Biochemist: The target is a Chloroflexota protein containing a methylene-tetrahydrofolate reductase C-terminal-like domain: MKNFFMIFQEFLYDIAHNFLKPFSGLFKKNSVVEKILIGLEKVGKGAVYNCQMCGECILHSTGMVCSMNCPKTLRNGPCGGVRLNGNCEVKPEMKCVWVRAFENATQMPKYGSEMMWIQAPVDRTMKDSSAWVNIYQEVDPKKMSNWQTEEDNLRLQEMWRVE

The starting design is a 92-residue minibinder: NLKKTLIFLYHHSFLELEYYKKYEDEYKDEELKEFVESFEKNLKLDKFLKDKKYDKEFLEEIKKFIDKMKKLGFDMSMPEYFYNLAKEEYDN

Predicted complex (target, then binder):
């Protein structure tokens, strides 16, 4: 049941990207098209994911859970302070965003292994811009950190998918 | 989900080891230093993930790592959360 919901979200992600890619020539910074996309992202992703408009969306790599909802805004995984019950050390009443991301990723056959990707910190200069425009402007939201080689990451992703 | 939990636990144990190495001047326990180095060399992920007979050994090695780091005063609640999850999955 949760597995089907996660597969459905993967399907919608792929459909959206396949639809947007042919129109990528229209995706320019500070254009009317960007202003429209900012509105759509704010309303749609805000309602479903509590999107913080970071401009570098990595939802598919984080179990369809927005990592910017972490009080520490971590993009490289859970902090060392995750409580033994799975709750956040900063907001003890809230389940850790990264625990939720892990639980969801185990149900995602296509993109779940991207949890192994150690992301670079968010670029705060991208705040309130369109993540969809930024993808087609050669901004890579999945920039690898200096702590992980591509070869190590691919090996971990393959090990994740073996089961 | 045991394998995915173990991979994720390994991944973040590796990150903890990287932080530990950066502060190696504070590392005074020679046995723990040898254990950390042995843990990195002896944990053969390909063999571990292909053969369920190593699942128990991996859990035991992770538990030893967590216990050693706690004795040094590190907060290990995050690795321990995922260890407990993996242990429950292994026992079932």
């Amino acid at each position: 049941m949760k597995n089907f919901f996660m597969i459905f979200q993967e399907f919608l992600y792929d459909i959206a990207h396949n639809f947007l890619k042919p129109f990528s020539g229209l995706f320019k910074k500070n254009s009317v098209v960007e202003k429209i996309l900012i509105g759509l992202e704010k309303v749609g992703k805000g309602a479903v994911y509590n999107c913080q408009m970071c401009g570098e969306c990595i939802l598919h790599s984080t179990g369809m859970v927005c990592s910017m909802n972490c009080p520490k805004t971590l993009r490289n995984g859970p902090c060392g302070g995750v409580r033994l019950n799975g709750n956040c050390e900063v907001k003890p009443e809230m389940k850790c965003v990264w625990v939720r991301a892990f639980e969801n990723a185990t149900q995602m056959p296509k993109y779940g292994s991207e949890m192994m990707w150690i992301q670079a910190p968010v670029d705060r200069t991208m705040k309130d811009s369109s993540a969809w425009v930024n993808i087609y402007q050669e901004v890579d939201p999945k920039k690898m950190s200096n702590w992980q080689t591509e070869e190590d990451n691919l090996r971990l992703q393959e090990m994740w998918r073996v089961e | 989900n045991l394998k995915k939990t173990l991979i994720f636990l390994y991944h973040h144990s590796f990150l903890e080891l990287e932080y530990y190495k950066k502060y190696e001047d504070e590392y005074k326990d020679e046995e723990l230093k040898e254990f950390v180095e042995s843990f990195e060399k002896n944990l053969k992920l390909d063999k571990f993930l292909k053969d369920k007979k190593y699942d128990k050994e991996f859990l035991e090695e992770i538990k030893k790592f967590i216990d050693k780091m706690k004795k040094l005063g590190f907060d290990m609640s995050m690795p321990e959360y995922f260890y407990n999850l993996a242990k429950e999955e292994y026992d079932n």

What is the site like?

Structural biologist: All structures and binding effects here come from computation, not measurement. The binder's first helix lies across a largely hydrophobic target surface that includes Phe102, Met116, Ile118 and Trp160. Its third helix reaches target Met159, and its fifth meets the target loop running from Pro78 to Gly86. Each variant is built on and compared with the reference, the best design so far.

Biochemist: What do Asp46→Tyr, Ser77→Lys and Met78→Phe do to binding?

Structural biologist: Binder Asp46 grazes target Met159. Ser77 hydrogen-bonds to the target backbone at Gly80 and Val82, while Met78 nestles against that loop. Predicted binding is severely impaired, with no reliable pose. Larger side chains may crowd this close approach to the backbone.

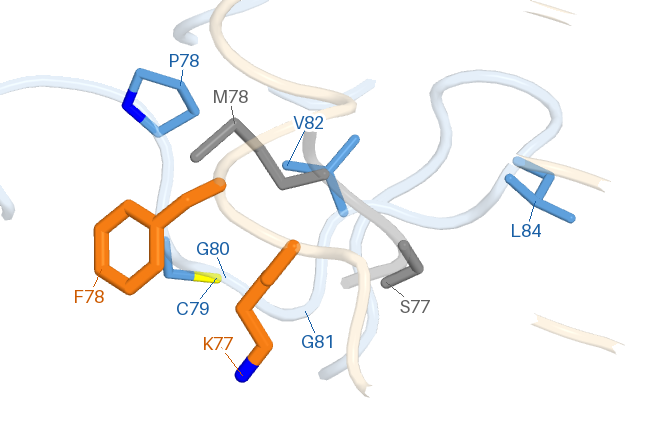
Met78→Phe and Ser77→Lys, overlaid on the reference pose near target Pro78, Gly80 and Val82, with old side chains gray, new ones orange and target residues blue. These views use one predicted model apiece and draw its polar contacts as dashes; the text follows the consensus of the predictions, so the two can differ.

Biochemist: Does the variant with Phe8→Leu and Leu45→Tyr gain or lose affinity?

Structural biologist: Binder Phe8 sits among target Pro78, Phe102, Met115 and Met116, and Leu45 touches target Met159. It loses much of its predicted affinity and finds no convincing placement. Leucine may underfill the ring's hydrophobic pocket, though the bulkier tyrosine could also be responsible.

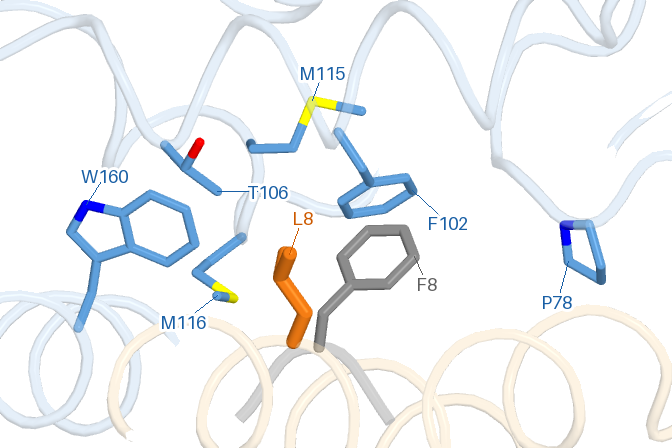
Phe8→Leu among target Pro78, Phe102, Met115 and Met116.

Biochemist: Do Asn1→Thr, Lys4→Phe, Leu45→Val and Ser77→Gln reduce affinity?

Structural biologist: Binder Asn1 skims target Thr106 and Gln107, and Lys4 lies against target Thr106 and Trp160. Leu45 and Ser77 hold the contacts just described. Yes, predicted affinity drops sharply, leaving the pose uncertain. Glutamine may be too long to reproduce serine's hydrogen bonds, but any of these substitutions could contribute.

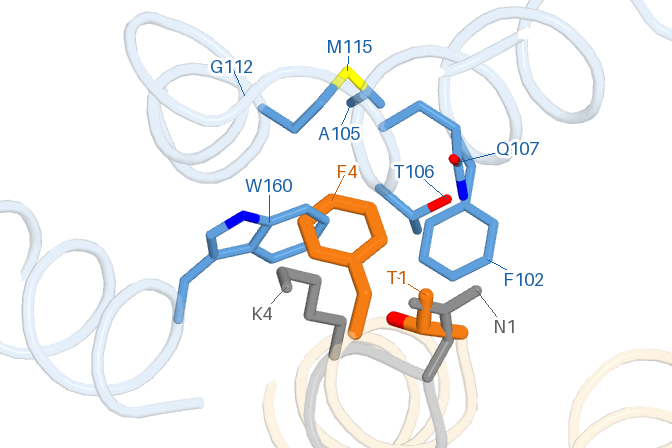
Lys4→Phe and Asn1→Thr, overlaid on the reference pose near target Thr106, Gln107 and Trp160.

Biochemist: Do Leu15→Ile and Tyr81→Lys weaken the interaction?

Structural biologist: Binder Leu15 touches target Ile118, while Tyr81 spreads over target Leu84, Asn85, Gly86 and Val99. Yes, the modelled interaction is far weaker, with no dependable docking. A thin, charged lysine probably covers that patch less well than a flat ring.

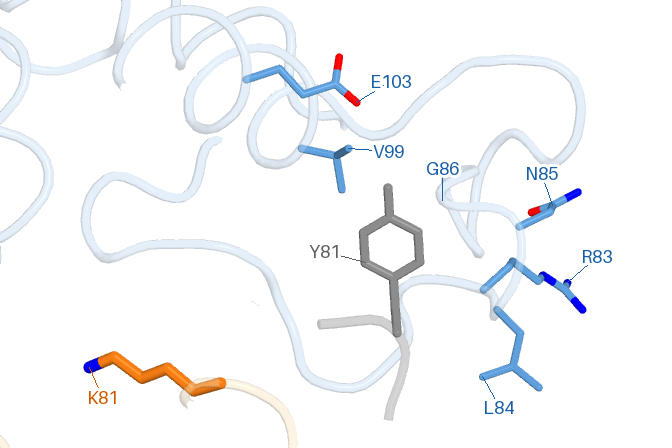
Tyr81→Lys, overlaid on the reference pose beside target Leu84, Asn85, Gly86 and Val99.

Biochemist: How do Lys4→Arg, Tyr81→Ile and Asn84→His alter the interaction?

Structural biologist: Binder Lys4 meets target Thr106 and Trp160, Tyr81 covers the patch by target Val99, and Asn84 brushes target Leu84. The predicted interaction is greatly diminished, and the pose is unresolved. Isoleucine's greasiness may not make up for the ring's breadth, although its effect isn't isolated.

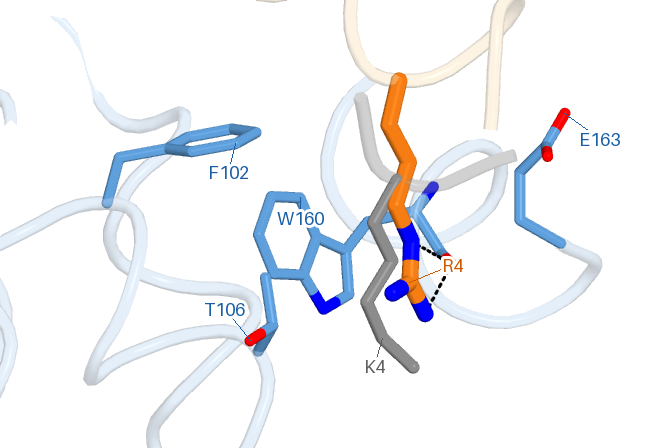
Lys4→Arg near target Thr106, Trp160 and Glu163.

Biochemist: What is the effect of Asn1→Gln, Leu6→Ile and His12→Trp?

Structural biologist: Binder Asn1 lies at the rim, Leu6 has no lasting target contact, and His12 rests on target Gly77 and Pro78. They impair predicted binding. Gln1 now meets target Thr106, Trp12 adds target Asn76, and Leu15 reaches target Trp147, while Ile6 stays clear. These added contacts don't explain the loss.

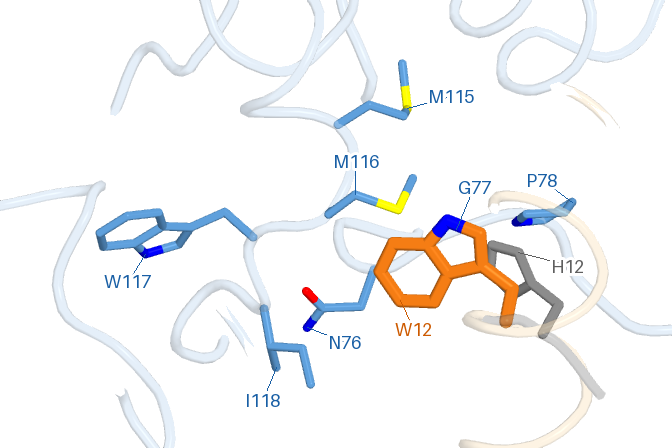
His12→Trp beside target Asn76, Gly77 and Pro78.

Biochemist: Is affinity gained or lost with Ile7→Met and Tyr81→Val?

Structural biologist: Binder Ile7 fits against target Met116, Met159 and Trp160, and Tyr81 spans target Leu84 to Gly86 and Val99. The predicted loss is large, with no trustworthy pose. Lysine, isoleucine and valine at binder position 81 all accompany large losses, which suggests the ring matters, though none comes alone.

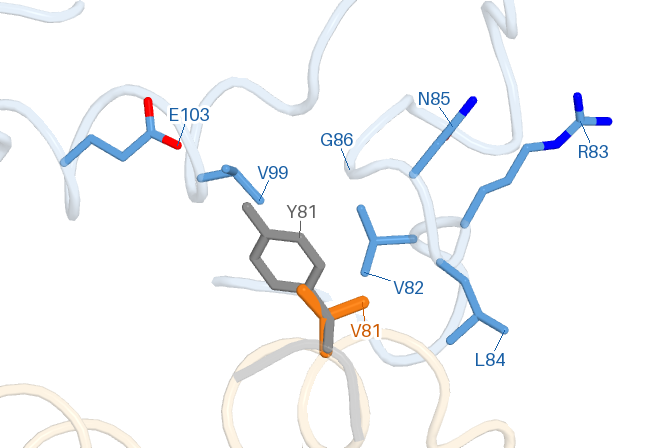
Tyr81→Val near target Leu84, Asn85, Gly86 and Val99.

Biochemist: Do Thr5→Phe and Glu80→Leu lower affinity?

Structural biologist: Binder Thr5 touches target Phe102, and Glu80 lies along target Leu84. Yes, computed affinity falls steeply, and the binder has no settled position. Hydrophobic replacements look suited to both partners, but a ring may not fit where threonine sits.

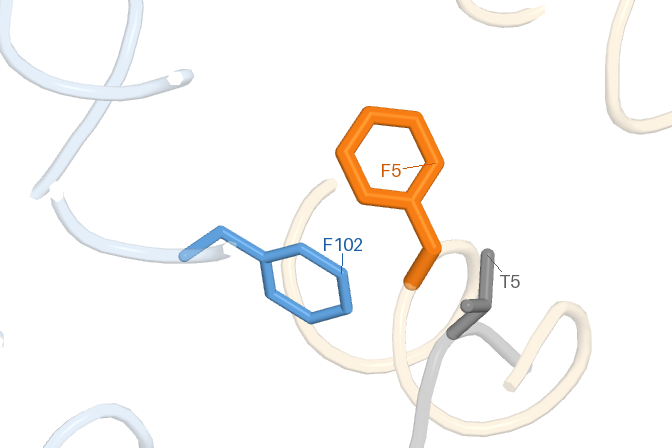
Thr5→Phe beside target Phe102.

Biochemist: Is the interaction weakened by Asn1→Gln with Tyr19→Ile?

Structural biologist: Binder Asn1 is just within reach of target Thr106, and Tyr19 leans on target Trp147. Yes, it is predicted to weaken. Gln1 hydrogen-bonds to that threonine, Ile19 keeps the tryptophan contact, and binder Phe82 gains target Pro78. However, binder His11 loses its hydrogen bond to the target's Met116 backbone, perhaps because the helix shifts.

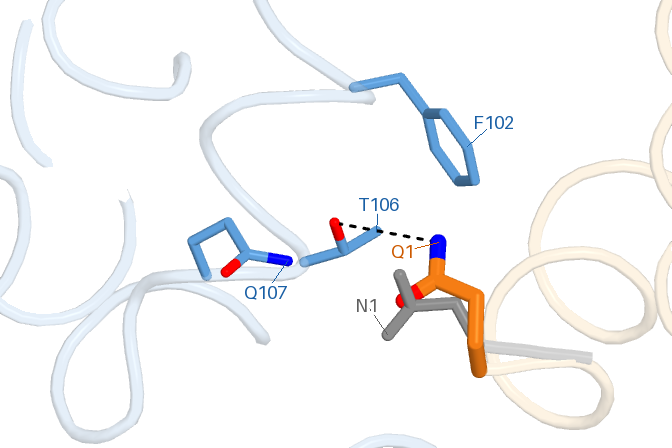
Asn1→Gln near target Thr106 and Gln107.

Biochemist: How does the interaction change with Lys3→Ile, Ile7→Tyr, Leu15→Met and Leu45→Phe?

Structural biologist: Binder Lys3 touches target Glu163, Leu15 touches target Ile118, and both Ile7 and Leu45 press on target Met159. It is much diminished in the prediction, with no credible pose. Two new rings around the same methionine may be too bulky.

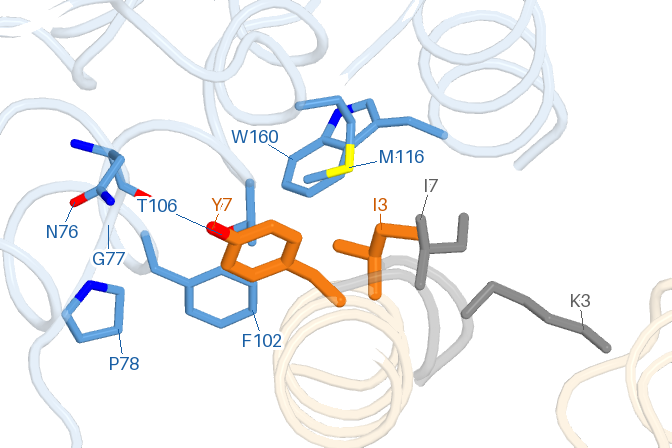
Ile7→Tyr and Lys3→Ile, overlaid on the reference pose with target Met116 and Trp160.

Biochemist: What happens to binding with Asn1→Asp, His11→Ile, His12→Gln and Leu15→Ile?

Structural biologist: Binder His11 hydrogen-bonds to the target's Met116 backbone and touches its Ile118 and Leu156. His12 covers target Gly77 and Pro78, Leu15 meets target Ile118, and Asn1 is peripheral. Predicted binding suffers badly, and no clear pose emerges. Isoleucines branch close to the backbone and may sit poorly in this helix.

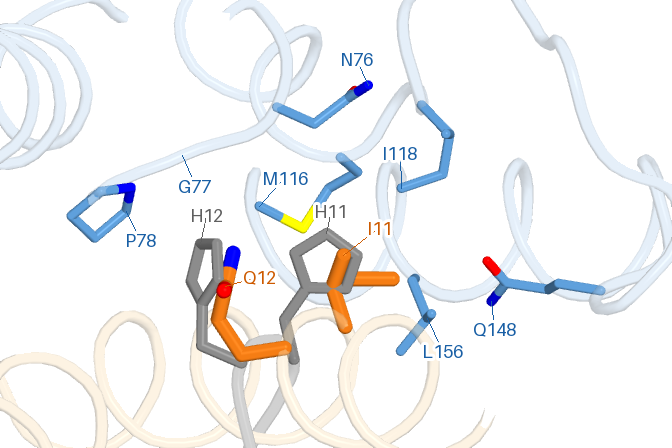
His11→Ile and His12→Gln near target Gly77, Pro78, Met116 and Ile118.

Biochemist: Do Lys4→Met, His11→Val, Leu49→Phe and Asp75→Asn bring a gain or a loss?

Structural biologist: Binder Lys4 lies on target Thr106 and Trp160, His11 bonds to target Met116, Leu49 touches target Met159, and Asp75 grazes target Gly80 and Gly81. They bring a large predicted loss, without a reliable complex. Valine shares isoleucine's branching, but Phe49 could equally crowd the methionine.

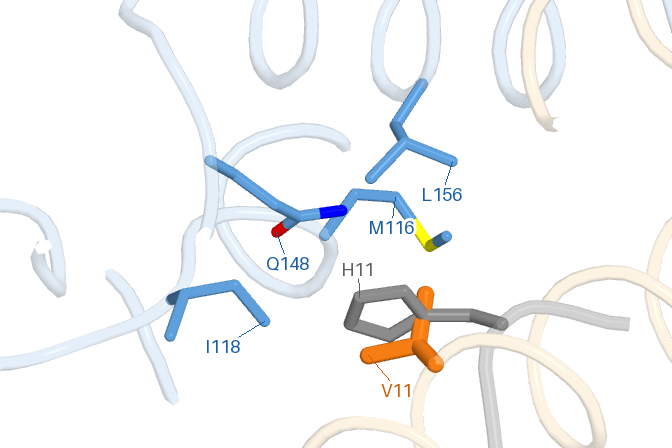
His11→Val among target Met116, Ile118, Gln148 and Leu156.

Biochemist: Do Ile7→Leu, His11→Gln and Leu15→Phe reduce affinity?

Structural biologist: Binder Ile7 contacts target Met116, Met159 and Trp160. His11 bonds to the target backbone and, like Leu15, touches target Ile118. No, they raise predicted affinity, and this variant becomes the reference. Leu7 retains target Met159 and Trp160. Gln11 keeps the backbone bond and adds one to target Gln148, and Phe15 reaches target Asn76 and Trp147. An amide that both donates and accepts hydrogen bonds may help, as may the broader ring, but their effects can't be separated.

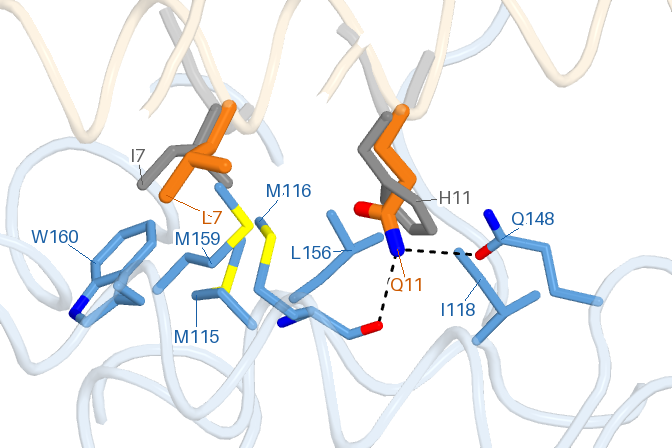
His11→Gln and Ile7→Leu near target Met116, Gln148, Met159 and Trp160.

Biochemist: Do Leu49→Glu, Asp75→Asn, Leu85→Lys and Asp91→Asn weaken the interaction?

Structural biologist: Binder Leu49 touches target Met159. In this reference, Asp75 forms a salt bridge with target Arg83 but sits near target Glu89. Leu85 skims target Phe102, and Asp91 makes no steady contact. No, the modelled interaction tightens, and all four carry forward.

Glu49 keeps the methionine contact and pairs with target Arg155, and Lys85 lies against target Phe102. Asn75 only brushes target Gly80 and Gly81, and Asn91 stays away. The new salt bridge and relief of like-charge repulsion may outweigh the lost pairing. Asn75 also appears in an earlier, much weaker variant, so context matters.

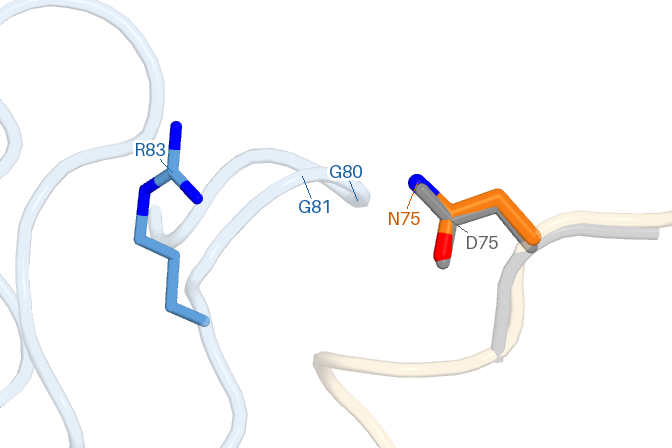
Asp75→Asn near target Gly80, Gly81 and Arg83.

Biochemist: How do Phe14→Arg and Pro79→Ile alter the interaction?

Structural biologist: Binder Phe14 only grazes target Trp147, and Pro79 has no persistent target contact. The predicted interaction is enhanced, making this the reference. Arg14 lightly touches target Trp147 and Asp152, Ile79 remains off the interface, and binder Tyr10 loses target Leu156. The contacts hardly explain the gain, though a positive charge near the aspartate or a steadier fifth helix might.

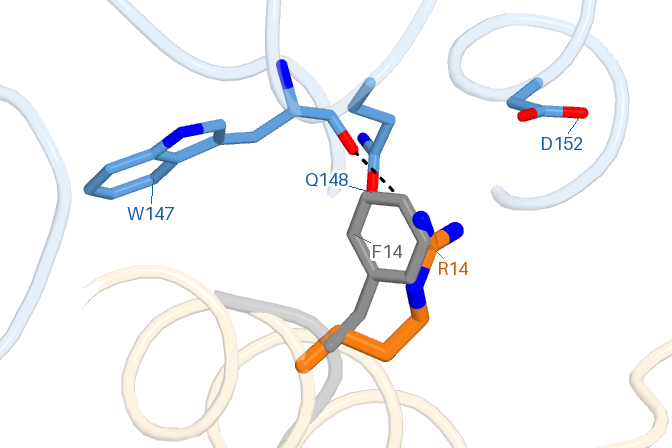
Phe14→Arg near target Trp147 and Asp152.

Biochemist: What do Lys4→Pro, Leu7→Ile, Gln11→Gly and Glu18→Arg do to binding?

Structural biologist: Binder Lys4 touches target Thr106 and Trp160, and Leu7 touches target Met159 and Trp160. Gln11 bonds to target Met116 and Gln148, while Glu18 has no stable contact. Predicted binding is about unchanged, so the reference stays.

Pro4 keeps only the tryptophan, Ile7 meets target Met116, Leu156 and Met159, and Gly11 loses both hydrogen bonds. Arg18 lies on target Trp147 and bonds to its backbone. Binder Phe8, Tyr10 and Phe82 also gain contacts. Gains may offset losses, and Gln11's bonds appear dispensable in this setting.

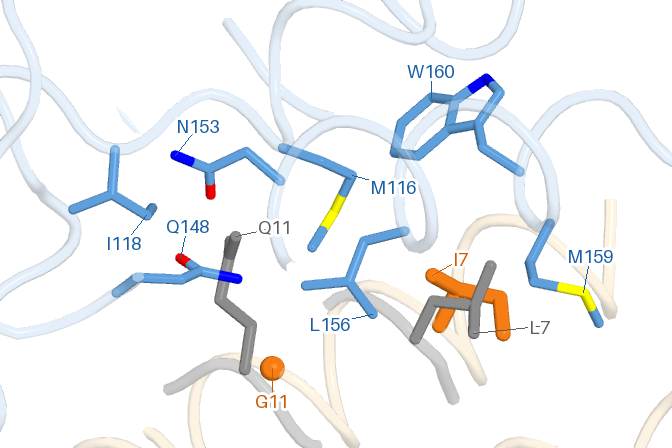
Leu7→Ile and Gln11→Gly near target Met116, Gln148, Leu156 and Met159.

Biochemist: Which design is best overall?

Structural biologist: The one carrying Ile7→Leu, His11→Gln, Phe14→Arg, Leu15→Phe, Leu49→Glu, Asp75→Asn, Pro79→Ile, Leu85→Lys and Asp91→Asn. It is predicted to bind far better than the starting design, with a confidently modelled interface.

Its sequence is: NLKKTLLFLYQHSRFELEYYKKYEDEYKDEELKEFVESFEKNLKLDKFEKDKKYDKEFLEEIKKFIDKMKKLGFNMSMIEYFYNKAKEEYNN

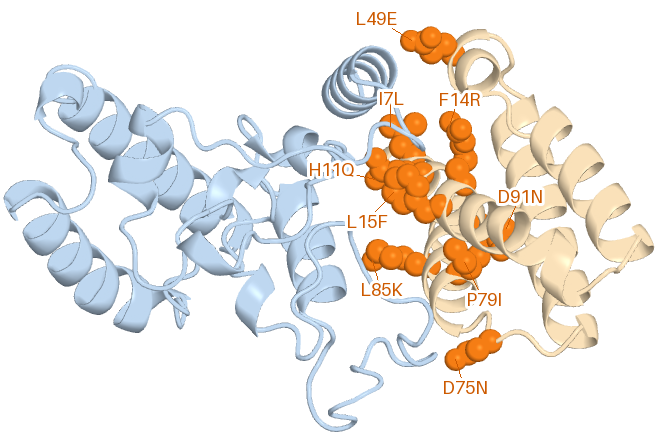
The whole final complex, with the target pale blue, the binder pale orange and side chains that differ from the start as orange spheres.

Biochemist: What does this target want from a binder?

Structural biologist: The predictions favor a hydrophobic core with matched polar edges. In the binder's first helix, that means Phe8 in the pocket by target Pro78 and Phe102, leucine or isoleucine at position 7 against target Met159, and Phe15 by target Trp147. Gln11 suits the target's Met116 backbone and Gln148, though it seems replaceable.

In the third helix, they favor Leu45 on target Leu156 and Met159, with acidic Asp46 and Glu49 facing target Arg155. In the fifth, they favor small Ser77 and flexible Met78 hydrogen-bonding to the target loop's backbone, with aromatic Tyr81 and Phe82 over target Val99.

They disfavor losing the rings at binder positions 8 and 81, enlarging 5, 12, 77 or 78, placing isoleucine or valine at 11, and crowding target Met159 with aromatics. Every variant combines substitutions, so these preferences remain inferences.